Reshaping a nanobody against a DUF3194 domain-containing protein

The surface covered by the starting nanobody had three parts: an acidic loop at the target's N terminus, a strand with the loop leading into it, and one face of a long helix. The target was a DUF3194 domain-containing protein from the TACK group of archaea.

Target sequence: METVEDIGLPELTSEQIEELCSVAEEAARKHVLSKVSPKRIESLNISVETEGTKPVTITVDVEVSLSPIMKNFNVEKLADEAVKEAFSSVEKYLRELKCQSEK

Starting nanobody: QVQLVESGGGLVQAGGSLRLACIASGRTANIRVMAWFRQAPGKEREFVAAISSLGDSTYYGESVKGRFTISRDNAKNTVYLQMNRLKPEDTAVYFCAAGNFILGDYSSPEEYPFWGQGTQVTVSS

The predicted pose of the binder on its target:
């Protein structure tokens, strides 16, 4: 069976997985706050879950509740964007990790 | 959840071309990898191609390398498989799969939680 791996990195350490989760959460939160004022946010819940070590399954869930004054704002789109930003930051972290290991 | 719907299958003469599409809908933001697998009667499911979000990297099974091209249209949440120079041994049901993993074996069907219903491709003589 031919094995096809995502980025060619070795198995991540527990510390690297924790940092990766922190990177994802921070990026998702930053994105939401860049689009809406904290005063308009009634709740913001960001969950980053991981499973396994190779592969590592990462699930990012963003739940946002906004003030009623924001009634025409697309909350679902904002949450989806935040998840995508989280994964963009995860991918950047992995690229930087690969670069460090090659030096 | 994520729903995957394949289209574009059909009957084609050997040497011909066919383009498959897979449309993803639902909670797609966590999808990191989309792939094509195929299964001929009496055989195990075979890896065909995968495309990851990491740099839009593409991966191919040895039996299709150089003939098939996987591509993505993010605006439509659609992944395509362009199949050229088709052979009778390419006859199979083609399945779209999606996963939310990194550092994984793209060729391993066990790592994909989401699957389409499949589309039949038949290559004659």
């Amino acid at each position: 069976m031919e094995t096809v791996e995502d980025i060619g990195l070795p198995e991540l350490t527990s510390e690297q997985i924790e940092e990766l989760c922190s990177v994802a959460e921070e990026a998702a939160r930053k994105h939401v706050l860049s689009k809406v004022s904290p005063k308009r946010i009634e709740s913001l819940n960001i969950s980053v879950e991981t499973e396994g070590t190779k592969p590592v399954t990462i699930t990012v869930d963003v739940e946002v509740s906004l003030s009623p004054i924001m009634k025409n704002f697309n909350v679902e789109k904002l949450a989806d964007e935040a998840v995508k930003e989280a994964f963009s930051s995860v991918e950047k972290y992995l690229r930087e990790l690969k670069c460090q290991s090659e030096k | 959840q994520v729903q995957l719907v394949e289209s574009g299958g059909g009957l084609v003469q050997a040497g011909g071309s066919l383009r498959l599409a897979c449309i993803a809908s639902g909670r797609t933001a966590n999808i990191r990898v989309m792939a094509w697998f195929r299964q001929a009667p009496g055989k195990e499911r075979e890896f065909v191609a995968a495309i990851s979000s990491l740099g839009d990297s593409t991966y191919y099974g040895e039996s299709v390398k150089g003939r098939f091209t996987i591509s993505r249209d993010n605006a439509k949440n659609t992944v395509y498989l362009q199949m050229n120079r088709l052979k009778p041994e390419d006859t199979a049901v083609y399945f779209c799969a999606a996963g939310n993993f990194i550092l994984g074996d793209y060729s391993s069907p066990e790592e994909y939680p989401f699957w389409g219903q499949g589309t039949q491709v038949t290559v004659s003589s």

All structures were modelled, and the effect of each change on binding was computed rather than measured. Residues are numbered sequentially along each chain, not by an antibody scheme. Replacements were always made in the nanobody, and each mutant was built from and compared with the working design, the best so far.

1. N30S/R32Y/Y59T was predicted to bind more weakly than the starting nanobody, which remained the working design. In CDR1, N30 had hydrogen-bonded to the backbone of target V60, and R32 had lain against target F87 while forming a salt bridge with E91. Y59 in CDR2 had held the target's V4 and D6. Tyrosine cannot supply arginine's charge, but the mutant could not be placed reliably, so the cause stayed uncertain.

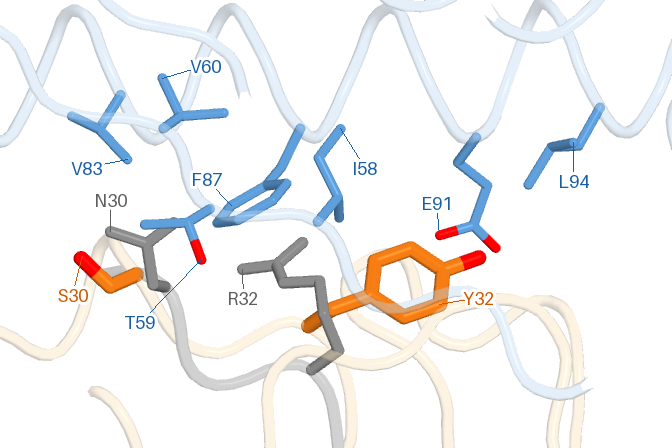
N30S and R32Y near target T59, V60, F87 and E91, with old side chains in gray, new ones in orange and target residues in blue, as in all close-ups. The close-ups each come from a single predicted structure, whose polar contacts are dashed; some don't hold up in repeat predictions, and the text doesn't count them.

2. L54F/F101I/I102V was predicted to bind far more tightly and became the working design. F54 in CDR2 reached farther along the target's helix, adding L94 and R95. In CDR3, V102 kept the backbone hydrogen bond to target V56 and, though smaller than isoleucine, added packing against F87 and L94. I101 only grazed the target. A better fit to the hydrophobic patch between strand and helix may explain the gain, though no single replacement could be credited.

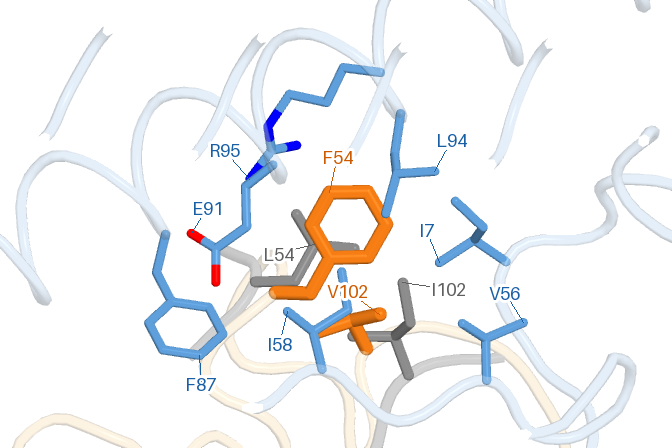
I102V and L54F among target I7, V56, I58, F87, L94 and R95.

3. N100H/I101Y/V102I was set aside, with much weaker predicted binding. N100 in CDR3 had hydrogen-bonded to the target's strand at I58 and T59, whereas histidine merely brushed it. I102 lost the contact with target F87, and Y101 made little contact. The bulkier side chains probably kept CDR3 from settling against the strand.

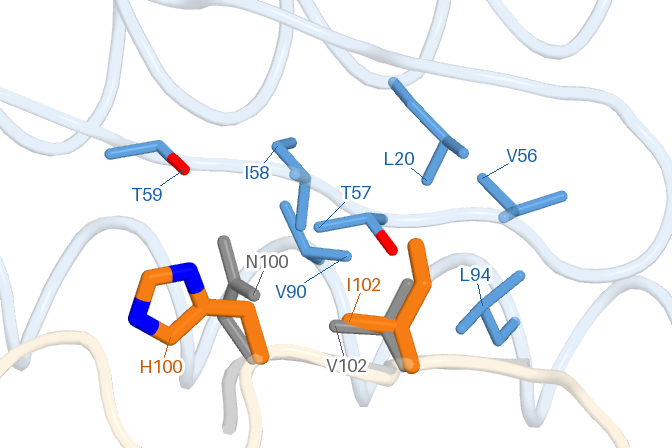
V102I and N100H beside target V56, I58, T59 and L94.

4. Y59V left predicted binding about the same and was not kept. Tyrosine had covered the target's T3, V4 and E5, while valine touched only V4. The nanobody's S53 also lost its hydrogen bond to target E91. The large ring appeared dispensable in this design.

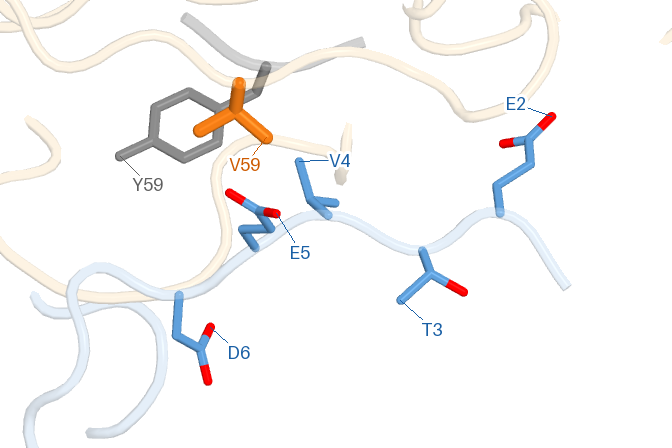
Y59V next to target T3, V4 and E5.

5. T58N also made no appreciable difference to predicted binding, and the working design stood. This CDR2 threonine had only skimmed target E2, and asparagine found no lasting partner, as suits a position on the rim. The bond from nanobody S53 to target E91 again disappeared without evident cost.

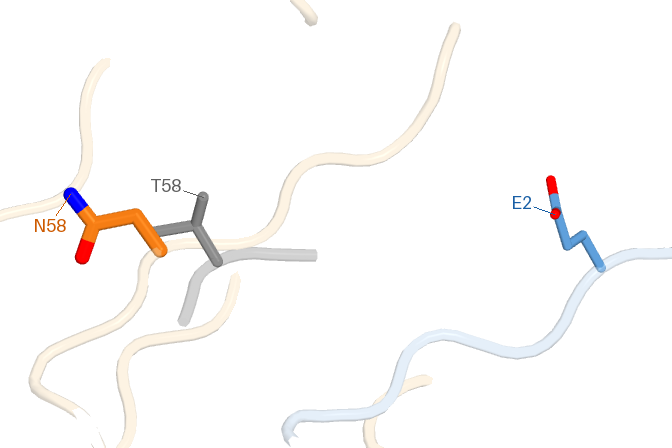
T58N near target E2.

6. R27N/N100L/Y106R was predicted to bind far more weakly and was discarded. R27 in CDR1 had formed salt bridges with the target's E76 and D80, N100 had bonded to its strand, and Y106 in CDR3 had rested on its D6. All three parts of the surface were thus affected at once. With no dependable model of the complex, the loss could not be divided among them.

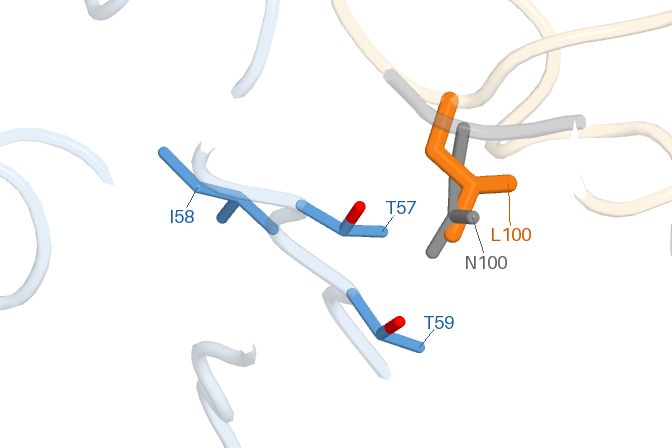
N100L alongside target T57, I58 and T59.

7. S53K/T58H/E111F was predicted to bind about as well as the working design and was not adopted. K53 gave up serine's hydrogen bond to target E91 and formed no stable salt bridge in its place, so a nearby opposite charge did not guarantee a pairing. H58 had no consistent contact. In CDR3, F111 lay against target P55 as glutamate had, suggesting that this contact did not need a charge.

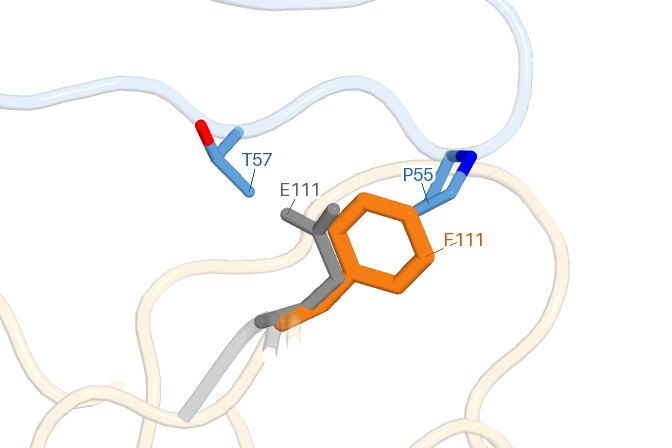
E111F near target P55 and T57.

8. With G55Q, the nanobody was predicted to bind more tightly, and this mutant became the working design. The CDR2 glycine had just reached target R95. Glutamine extended to K98 as well, though both contacts were light, and nanobody I101 now packed on target P55. A long, neutral, polar side chain is a reasonable neighbour for these basic residues, but such small changes did not fully explain the gain.

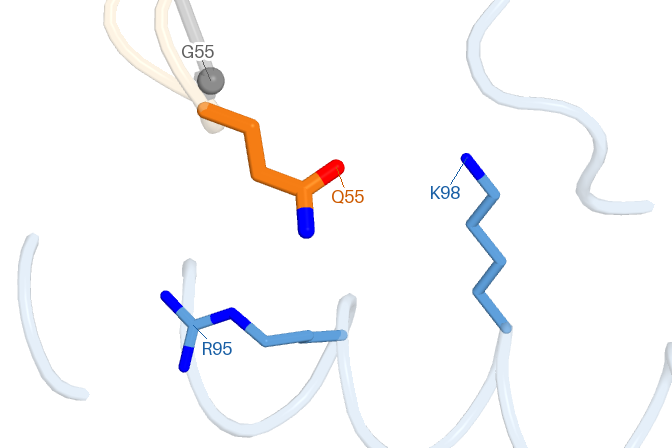
G55Q beside target R95 and K98.

9. S53H had no clear effect on predicted binding and was left out. Serine's hydrogen bond to target E91 gave way to a glancing contact from histidine. That bond seemed to contribute little, perhaps because it was exposed to competing water.

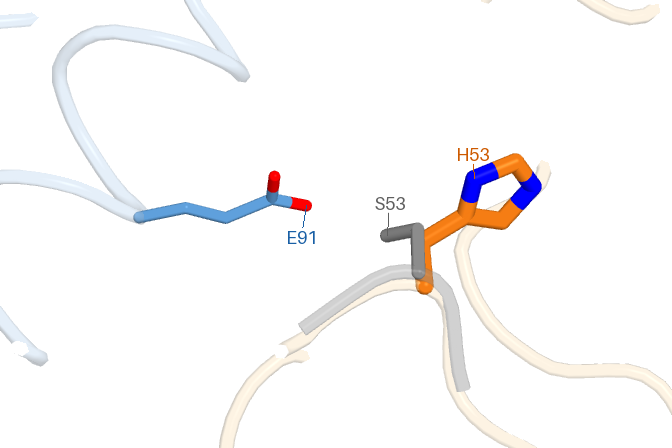
S53H next to target E91.

10. Predicted binding was essentially unchanged by L103V, which was not carried forward. The shorter CDR3 side chain no longer reached target I7 but still packed against L9, L12 and V56, and the backbone hydrogen bond to V56 survived. Leucine's extra length was apparently unnecessary.

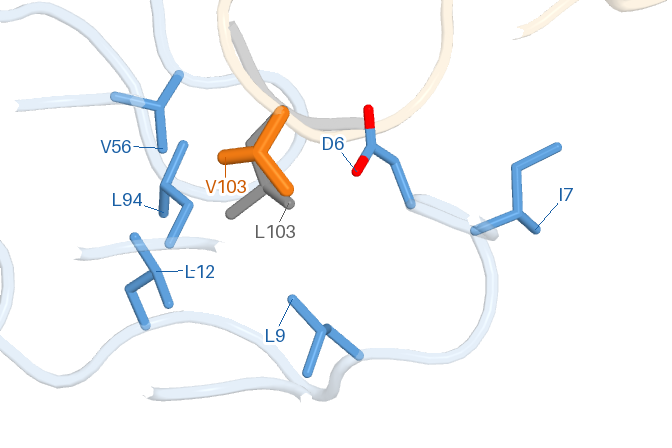
L103V among target I7, L9, L12 and V56.

11. F54L/L103T/D105I was predicted to bind more tightly and took over as the working design. Position 54 returned to leucine, keeping target E91 and L94 but releasing I7 and R95. T103 traded packing on target I7, L9 and L12 for a hydrogen bond to D6 and contact with L94. I105 packed on target T3 and K54, where aspartate had hardly engaged the surface. The nanobody's G104 and S107 also gained hydrogen bonds to the backbone of target D6 and V4. Together the replacements seemed to fasten CDR3 to the N-terminal loop, perhaps helped by removing a negative charge near that acidic segment.

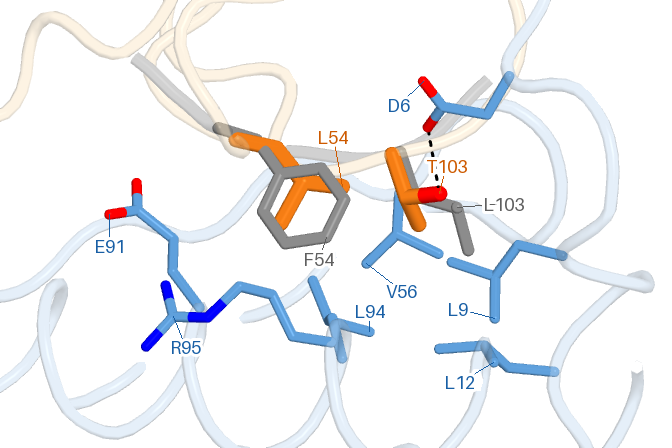
L103T and F54L amid target D6, L9, L12, V56, E91 and L94.

12. R27G/N30D/S53Y weakened predicted binding greatly and was dropped. Glycine abolished the salt bridges to target E76 and D80. D30 lost the hydrogen bond to the backbone of target V60, plausibly because aspartate lacks asparagine's amide donor. Y53 touched target E91 as lightly as serine had. Since position 53 had tolerated other residues, the two CDR1 replacements were the likelier cause.

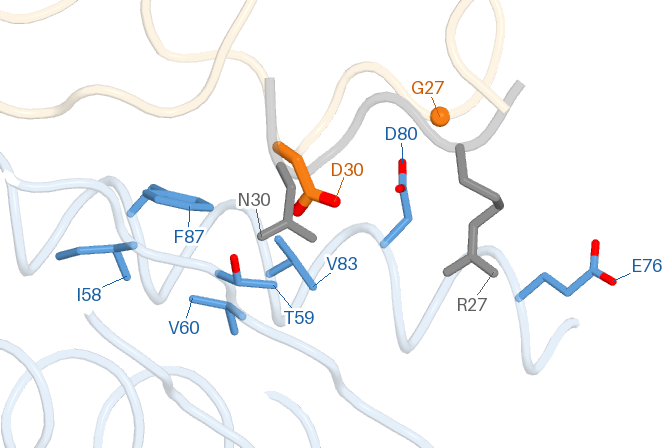
N30D and R27G near target T59, V60, E76, D80 and F87.

13. N100L on its own was predicted to bind more weakly, so asparagine stayed. Leucine preserved the backbone-to-backbone hydrogen bond with target I58 and the packing on T57. It lost the packing on I58, a further bond to that residue's backbone and the bond to T59. Leucine is close to asparagine in size but has no polar group, which suggested that the strand favored the amide's hydrogen bonds.

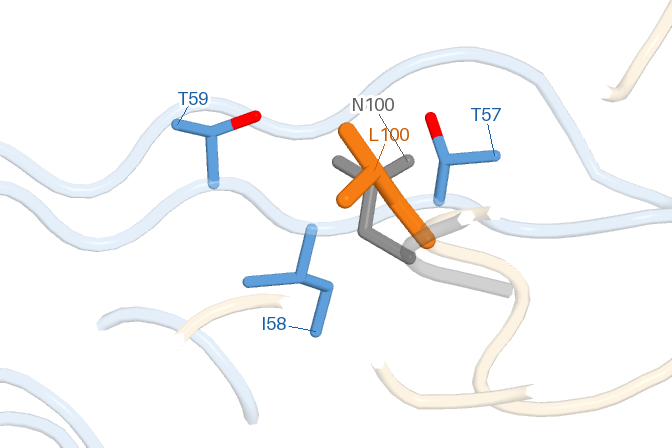
N100L against target T57, I58 and T59.

14. Much weaker binding was predicted for Y59R/G104E/Y106S, and the working design was retained. Y59, G104 and Y106 had all hydrogen-bonded to target D6, and none of their replacements did. R59 only brushed target E5, while S106 had no persistent contact. E104 formed a salt bridge with target K54 and packed on P55, but this apparently could not make up for releasing the N-terminal loop.

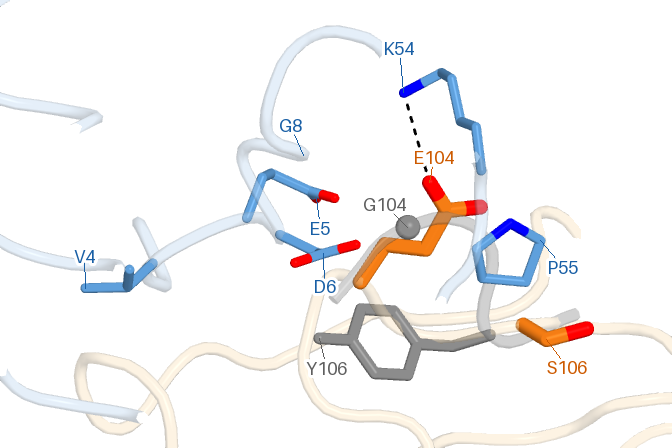
G104E and Y106S near target V4, D6, K54 and P55.

15. R32S/L54A/Y106W was likewise predicted to bind far more weakly and was not kept. The nanobody shifted on the target. S32 still touched target F87 but lost the salt bridge to E91, and A54 moved from E91 and L94 to S88. W106 packed on target I7 in place of tyrosine's hydrogen bonds to V4 and D6. Smaller side chains at the helix and a larger one at the loop may have unseated the binder together.

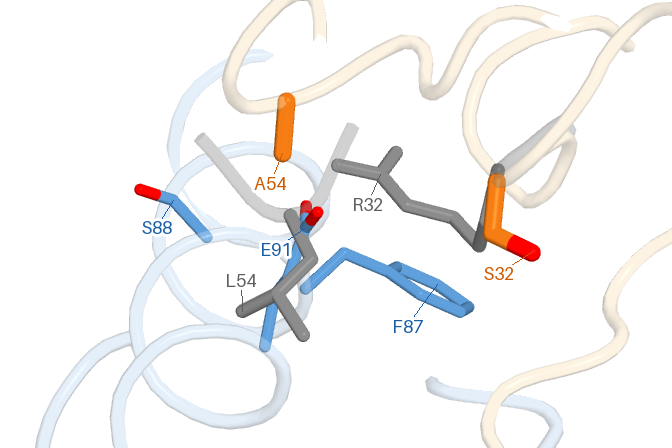
L54A and R32S near target F87, S88 and E91, with the old binder laid onto the new pose.

16. T103S was about neutral for predicted binding, and threonine remained. Serine kept the backbone hydrogen bond to target V56 while losing the bond to D6 and the packing on V56 and L94. Leucine, valine, threonine and serine had all made that backbone bond, so the main chain probably mattered more here than the side chain.

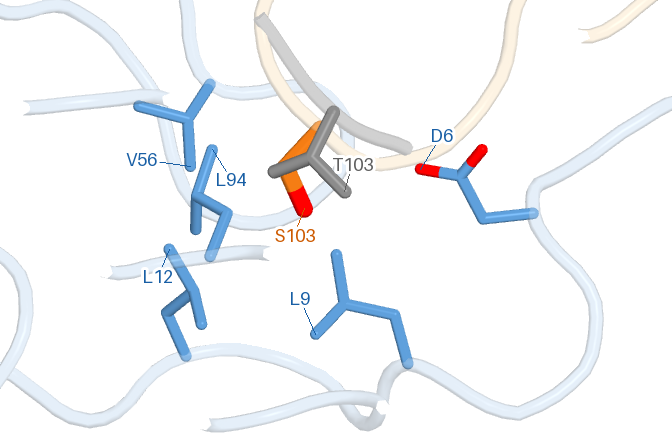
T103S beside target D6, V56 and L94.

17. N30G/Y59F/I101R was passed over because it was predicted to bind much more weakly. Glycine removed the side chain with which N30 had met target T59, V60 and F87. Phenylalanine lacked the hydroxyl that Y59 could offer target D6, and arginine put a long, charged group where I101 had packed on target P55. The modelling gave no trustworthy arrangement, leaving these as possible causes only.

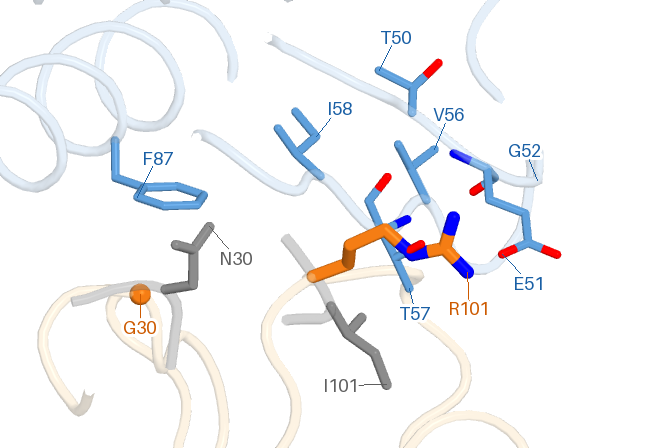
N30G and I101R near target V56, T57, I58 and F87, with the mutant laid onto the earlier design's pose.

18. Y106R alone was predicted to bind far more weakly and was not adopted. Tyrosine had packed on and hydrogen-bonded to target D6 while its backbone paired with V4. Arginine lost these interactions and lay against target V4 and P55, forming no salt bridge with the acidic loop. Farther away, nanobody R27 lost both salt bridges, and T103 lost its backbone pairing with target V56, though it still hydrogen-bonded there. Tyrosine therefore seemed to help position the whole binder.

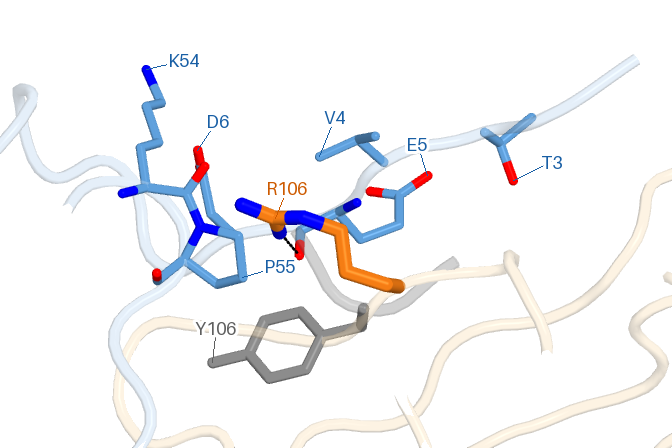
Y106R near target V4, D6 and P55.

The best design overall was mutant 11, which differed from the start by G55Q/F101I/I102V/L103T/D105I. Its interface was modelled with confidence, and it was predicted to bind far more tightly than the starting nanobody.

Final sequence: QVQLVESGGGLVQAGGSLRLACIASGRTANIRVMAWFRQAPGKEREFVAAISSLQDSTYYGESVKGRFTISRDNAKNTVYLQMNRLKPEDTAVYFCAAGNIVTGIYSSPEEYPFWGQGTQVTVSS

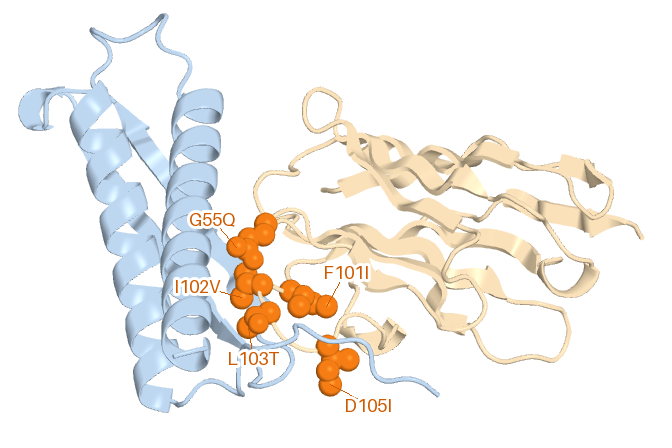
The whole final complex, with the target in pale blue, the binder in pale orange and side chains that differ from the start as orange spheres.

The predictions favored a CDR3 that hydrogen-bonded to both the target's strand and its N-terminal loop. Single replacements gave the clearest evidence, supporting asparagine at nanobody position 100 against target I58 and T59, tyrosine at 106 against target V4 and D6, and glutamine over glycine at 55 near target R95. Combined replacements pointed to a compact valine at 102 among target V56, I58, F87 and L94, with isoleucines at 101 and 105, glycine at 104, and leucine or phenylalanine at 54. They also supported keeping CDR1's R27 and R32 opposite the helix's acidic residues and N30 against the strand.

Nanobody positions 53, 58, 103 and 111 tolerated varied side chains, and 59 accepted valine before it had a hydrogen bond to target D6. The predictions argued against stripping CDR1 of its charges and hydrogen-bond donors, putting a nonpolar residue at 100, or trading the bonds to target D6 for an arginine chosen merely to match the loop's charge.